Scientist: The surface in question is a mostly helical patch, with adjoining loops, on a cyanobacterial phosphatase. A two-helix, 66-residue minibinder covers it.

Target: MTQIKDFLQISDSISTAGQPTTREFLAIKDSGHQTVINLALIDSPGALTDESQIVQALGLDYVHIPVQWEAPRPQDALRFFEVMNQHQDETIFIHCAANKRVAAFVFLYRVLCLGDDRALALAALHQIWEPNPVWQRFINAMLQEFYPRKAPSF

Starting binder: MKSMRQLERRARRIIRFIPFLIVQLARLRERGKAGSPEYTIALRILINSLRRLERTIREMEEVARQ

Predicted starting complex, target first:
């Protein structure tokens, strides 16, 4: 598992990485993962054209949420949060090409949906990368909507 | 079979997500996008989340009777 490109384990139930090889999906299954979420585009570096078939043949659920590298969208994050919540009692493996998109989306999920400490979640994101301006603006915009410290009173 | 603790954790995560969905729907409406694909997607996700919450609470009720 730790040899998978750009691997980072977030918790006992959430592992993240860059693009696995075909053989590495067997290791993902054997480690007890039940669902694979792919955020890469079909044409991302190292993408496997038959990845859905490989993963499903191993008996794993497969969810593909293609996220544009240059234009992440709030609806992509909403879909990701929905899928994470749907599978929250499972061990989940989440990947893209180099873990950068995943690290950003997992950071947002931890802060906005799980209520994890922002500094700890940010440290995990920064183990993978410091987001470029496009991704930093996206992250900041999502946090402005719903960060509990500044939530509006009703 | 899920424990009460697992069901409560599931419900809490869904409950945290719902206000975020409502805020996104309101923003899209304020921008004149209430008929847009983005609005429809967010609304579908909200409906599905509410259905999951209802099912979770019914499971909690069933566990509580045991």

What touches what?

Colleague: The binder's first helix lays Phe17, Phe20 and Leu21 over a hydrophobic area that includes the target's Leu78, Phe81, Leu112 and Phe146. Its Arg10 and Arg27 pair with the target's Asp89 and Glu145, while its second helix runs past target residues Gln75, Glu82 and Gln86. All structures and binding outcomes here are computed, not measured.

Scientist: In the first trial, does the binder substitution Arg27Tyr increase, decrease or preserve binding?

Colleague: Predicted binding is about unchanged. Tyrosine gives up the salt bridge and only grazes the target's Glu145, so that pairing seems dispensable here. The starting design remains the current lead.

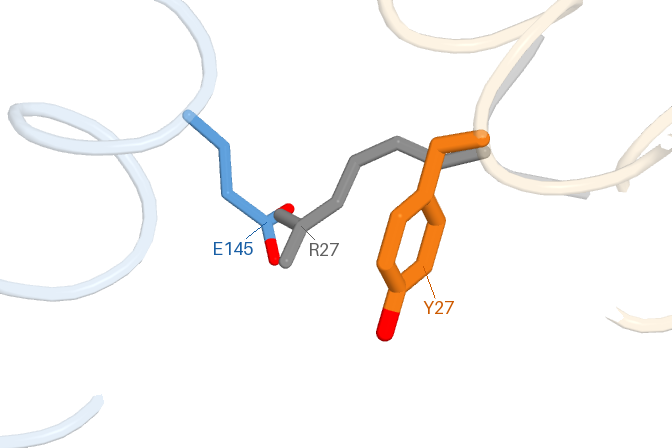
Arg27Tyr beside Glu145, with the old side chain gray, the new one orange and target residues blue. The close-ups each come from a single predicted structure, whose polar contacts are dashed; the text counts only contacts that most of the models share.

Scientist: Would Phe20Tyr+Leu21Ala compromise the binder's hold?

Colleague: Yes, severely, by prediction. Phe20 sat among the target's Leu78, Phe81, Leu112, Met142 and Phe146, and Leu21 touched Leu78. The variant cannot be placed reliably. Burying a hydroxyl or shrinking the leucine could each be responsible.

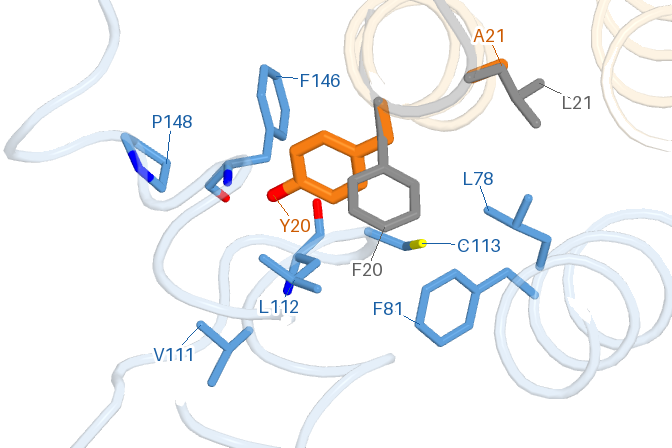
Phe20Tyr+Leu21Ala laid onto the earlier pose, near target Leu78, Phe81, Leu112 and Phe146.

Scientist: Is Glu38Leu+Asn48Arg, on the second helix, predicted to strengthen or weaken binding?

Colleague: Predicted to strengthen it, so this becomes the current lead. Leu38 keeps contact with the target's Gln75 and adds Pro74. Arg48 forms a salt bridge with target Glu82, which asparagine only brushed, despite the like charge of target Arg79 nearby. The pose shifts too: the binder's Arg31 reaches Glu145, while its Leu21 leaves Leu78. Neither substitution can take sole credit.

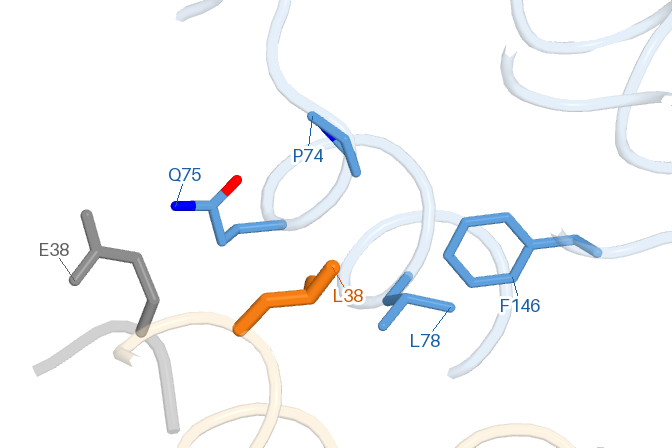
Glu38Leu near target Pro74, Gln75, Leu78 and Phe146.

Scientist: Is Gln24Arg an improvement or a regression?

Colleague: Neither; it is predicted on par and is not kept. Gln24 lies against the target's Phe146 and hydrogen-bonds to its backbone. Arginine rests against neighboring Glu145 instead, apparently an even trade.

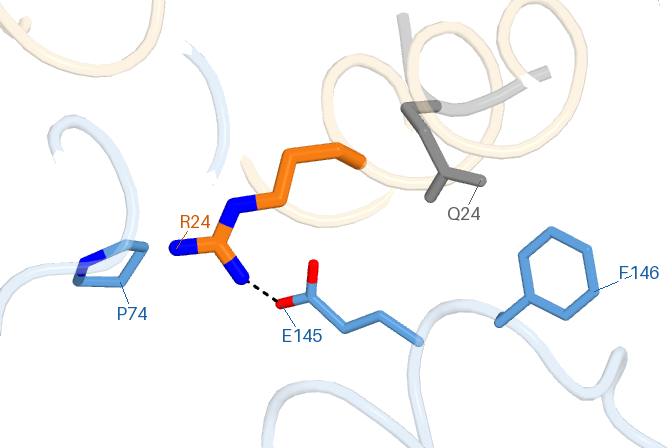
Gln24Arg near target Pro74, Glu145 and Phe146.

Scientist: So if I introduce Phe17Tyr+Ile41Ala, does binding go down?

Colleague: Yes, predicted binding drops. Tyr17 keeps the target's Phe81 and Glu82 and hydrogen-bonds to the Leu78 backbone, but loses Asn85 and Cys113. Ala41 hardly reaches target Gln75, which isoleucine covered. Either loss could matter, and the pair is dropped.

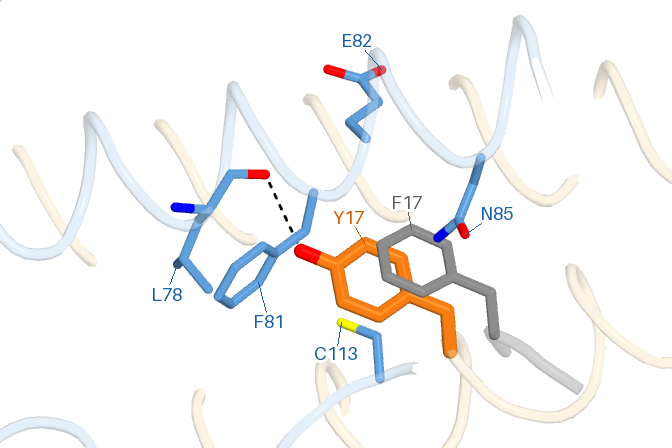
Phe17Tyr among target Leu78, Phe81, Glu82, Asn85 and Cys113.

Scientist: How would you classify the effect of Arg16Val+Arg52Ser?

Colleague: Decreased binding is predicted, so the current lead stands. Val16 trades a hydrogen bond to the target's Leu114 backbone for contact with Cys113. Arg52 hydrogen-bonded to target Asn85 and lay against Gln86, whereas serine, probably too short, makes no lasting contact.

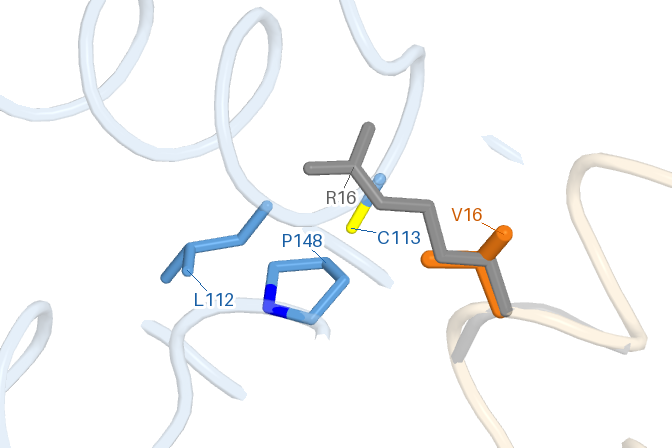
Arg16Val near target Leu112, Cys113 and Pro148, with the old binder laid onto the new pose.

Scientist: Would Lys2Leu+Arg52Phe loosen the hold?

Colleague: Unlikely; it is expected to tighten, making this the current lead. Leu2, in the binder's opening loop, settles against the target's Asp89, which lysine only skimmed, and binder Arg9 gains a salt bridge there. Phe52 forfeits the Asn85 hydrogen bond but still covers Gln86, so bulk may matter more than that bond. The two contributions cannot be separated.

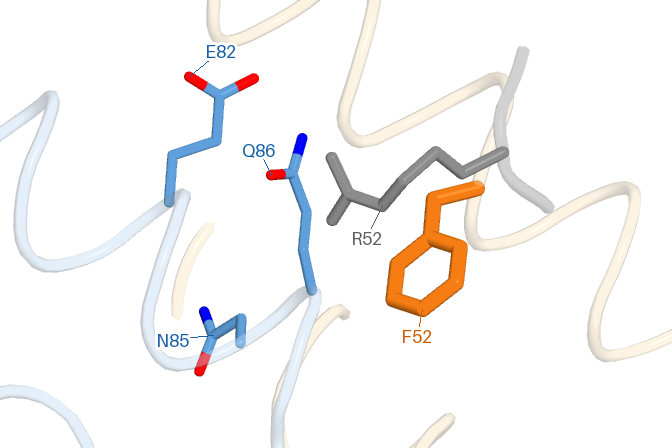
Arg52Phe near target Glu82, Asn85 and Gln86.

Scientist: Does Arg48Lys strengthen or weaken binding?

Colleague: It is predicted to weaken it, so arginine stays. Lysine keeps the charge but loses the salt bridge, only brushing the target's Glu82 and Gln86. Arginine's longer reach and broad guanidinium group probably suit that carboxylate better.

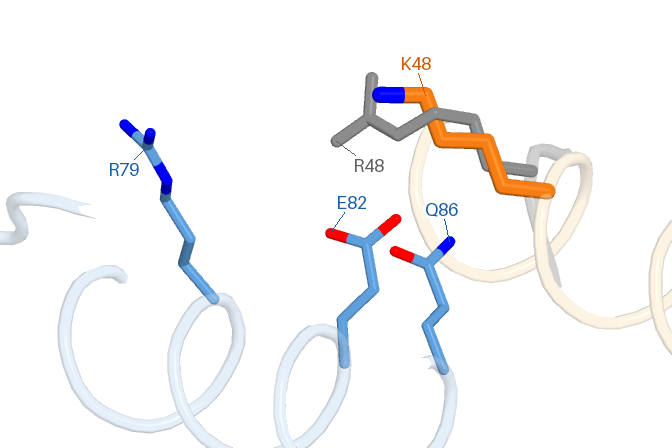
Arg48Lys near target Arg79, Glu82 and Gln86.

Scientist: Is Leu2Glu+Phe17Tyr better or worse than the current lead?

Colleague: A large predicted regression. Leu2 touched the target's Asp89, and Phe17 its Phe81 and Glu82, but now no dependable pose emerges. Glutamate might repel Asp89. Tyr17 has also appeared in two losing variants, though never alone.

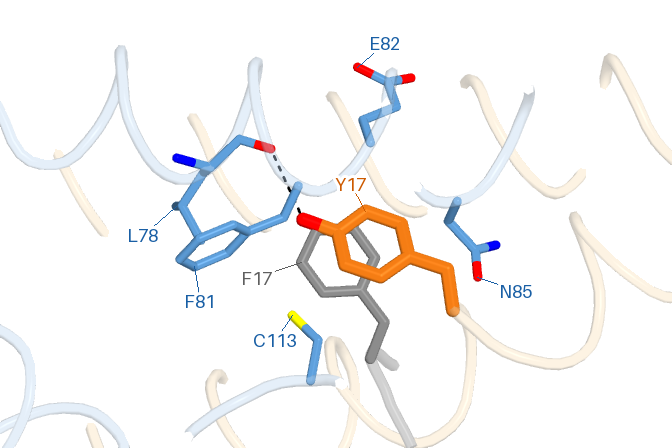
Phe17Tyr near target Leu78, Phe81, Glu82, Asn85 and Cys113.

Scientist: If I introduce Phe20Ile, does binding fall?

Colleague: No, predicted binding rises, and this is the new current lead. Isoleucine meets the same target residues, Leu112 and Phe146, while the binder's Arg16 gains contact with Cys113. A smaller hydrophobic side chain may let the helix seat more comfortably.

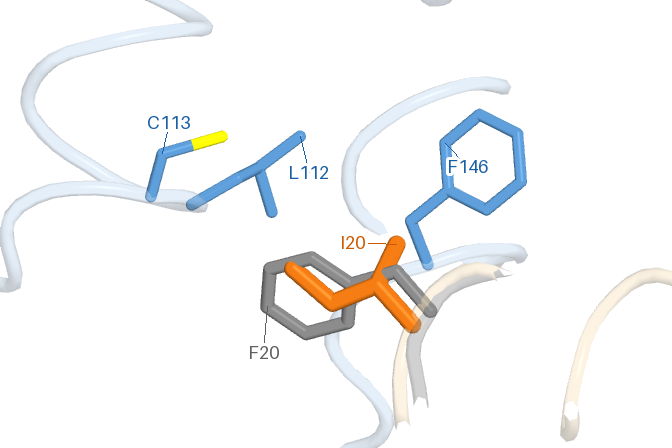
Phe20Ile near target Leu112, Cys113 and Phe146.

Scientist: And Ile41Thr: increased, decreased or unchanged?

Colleague: Increased, in the prediction, so it joins the current lead. Both side chains lie against the target's Gln75, so the contacts don't explain the gain. Threonine may suit a polar neighbor while keeping the reach that alanine lacked.

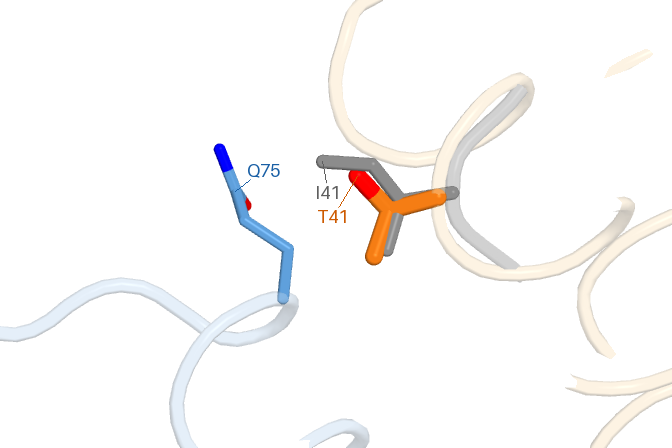
Ile41Thr beside target Gln75.

Scientist: Would Val23Asp compromise the hold?

Colleague: Unlikely; the modelled hold stays about the same. Neither side chain at this first-helix position makes sustained contact with the target. Valine is retained.

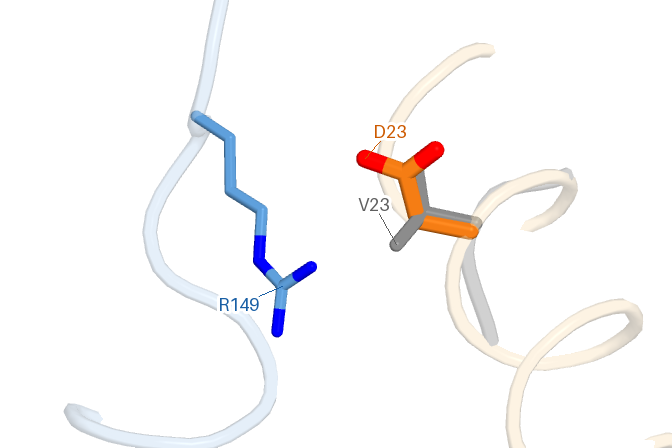
Val23Asp with target Arg149.

Scientist: Is Arg13Lys+Leu21Phe expected to strengthen or weaken binding?

Colleague: To weaken it greatly, so it is dropped. Lys13 keeps the target's Gln88 but loses Leu114, and Phe21 still touches Leu78. Elsewhere some contacts form, but the binder's Leu2 leaves Asp89, Ile20 leaves Phe146, and Arg16 loses its hydrogen bond to the Cys113 backbone. The larger ring may displace the helix, though lysine could share the blame.

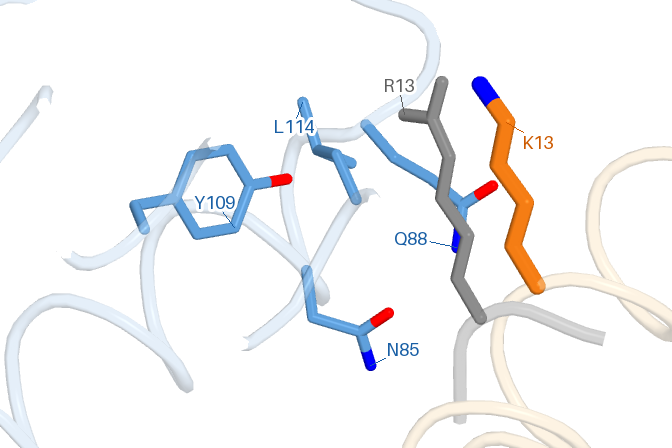
Arg13Lys near target Asn85, Gln88, Tyr109 and Leu114.

Scientist: Is Ala34Glu an improvement or a regression?

Colleague: Neither; predicted binding is on par. In the loop between the binder's helices, neither residue engages the target consistently. Alanine stays.

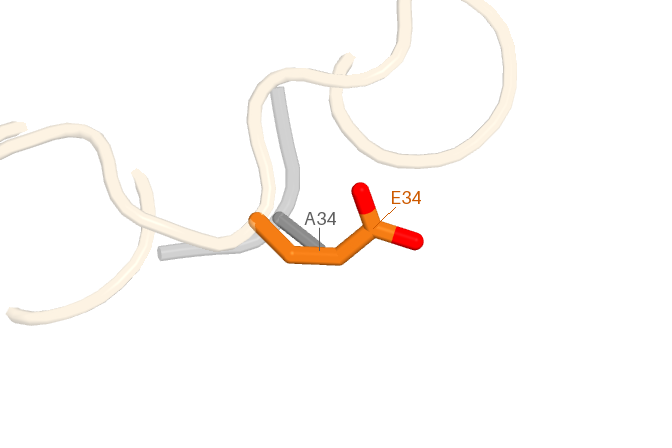
Ala34Glu, with no target residue close enough to draw.

Scientist: So with Arg48Tyr, does binding go down?

Colleague: Yes, it is predicted to drop, and the current lead stands. Tyrosine lies against the target's Glu82 and Gln86, hydrogen-bonding to the latter, but cannot form a salt bridge. The binder's Arg44 takes over the Glu82 pairing, apparently without making up the loss.

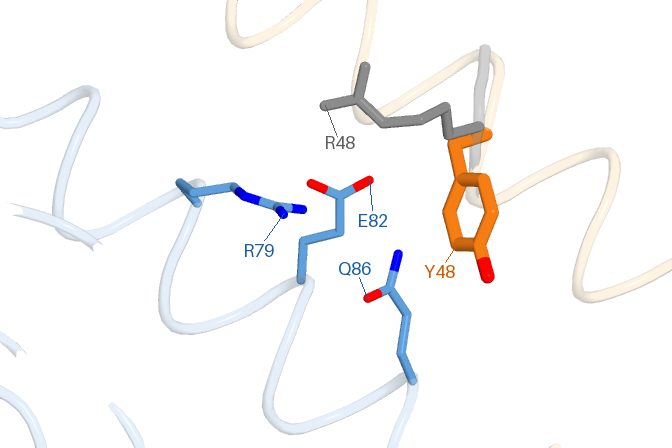
Arg48Tyr near target Arg79, Glu82 and Gln86.

Scientist: How would you classify Leu38Met?

Colleague: Predicted binding decreases, so leucine stays. Both touch the target's Pro74 and Gln75, and the contacts offer no clear reason. Methionine's flexibility may make it costlier to hold in place.

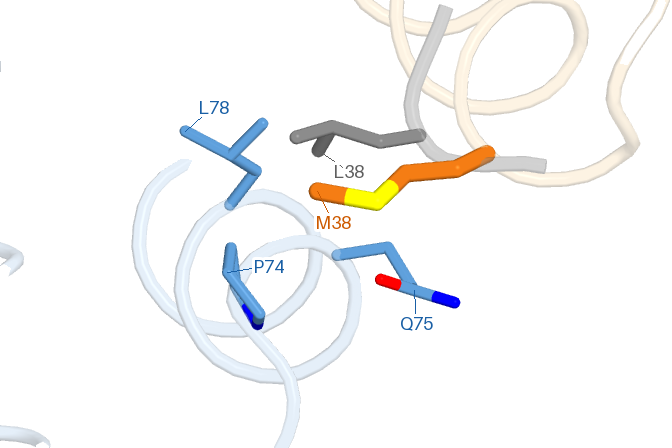
Leu38Met near target Pro74, Gln75 and Leu78.

Scientist: Which design comes out best overall?

Colleague: The one carrying Lys2Leu+Phe20Ile+Glu38Leu+Ile41Thr+Asn48Arg+Arg52Phe. It is predicted to bind far better than the start, with a confidently modelled interface.

Final binder: MLSMRQLERRARRIIRFIPILIVQLARLRERGKAGSPLYTTALRILIRSLRFLERTIREMEEVARQ

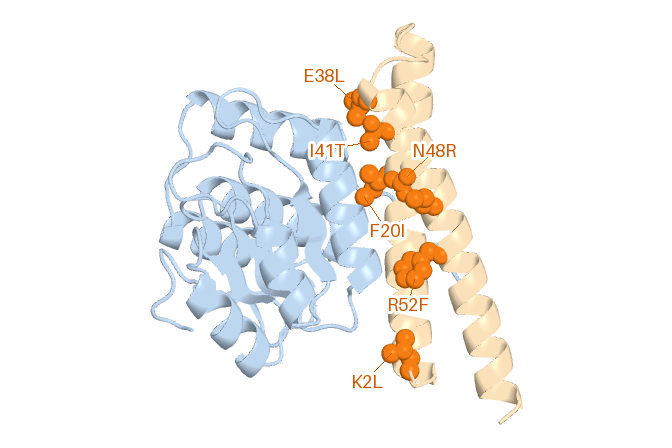
The final complex, with the target pale blue, the binder pale orange and side chains that differ from the start as orange spheres.

Scientist: What does this target want from a binder?

Colleague: The predictions favor a hydrophobic center on the first helix: Phe17 against the target's Phe81 and Glu82, Leu21 against Leu78, and isoleucine rather than phenylalanine at 20 against Phe146. On the second helix they favor Leu38 at Pro74 and Gln75, Thr41 at Gln75, and Arg48 paired with Glu82. Phe52 at Gln86 and Leu2 at Asp89 are supported as a pair. Binder arginines also flank the center, meeting Asp89 and Glu145, though Arg27 looked replaceable in the starting design. Positions 23, 24 and 34 tolerate the substitutions tried.

The predictions argue against lysine or tyrosine at 48 and methionine at 38. With less certainty, since these changes came in pairs, they disfavor tyrosine at 17 or 20, resizing Leu21, glutamate at 2, and shortening the side chains at 13, 16 or 52.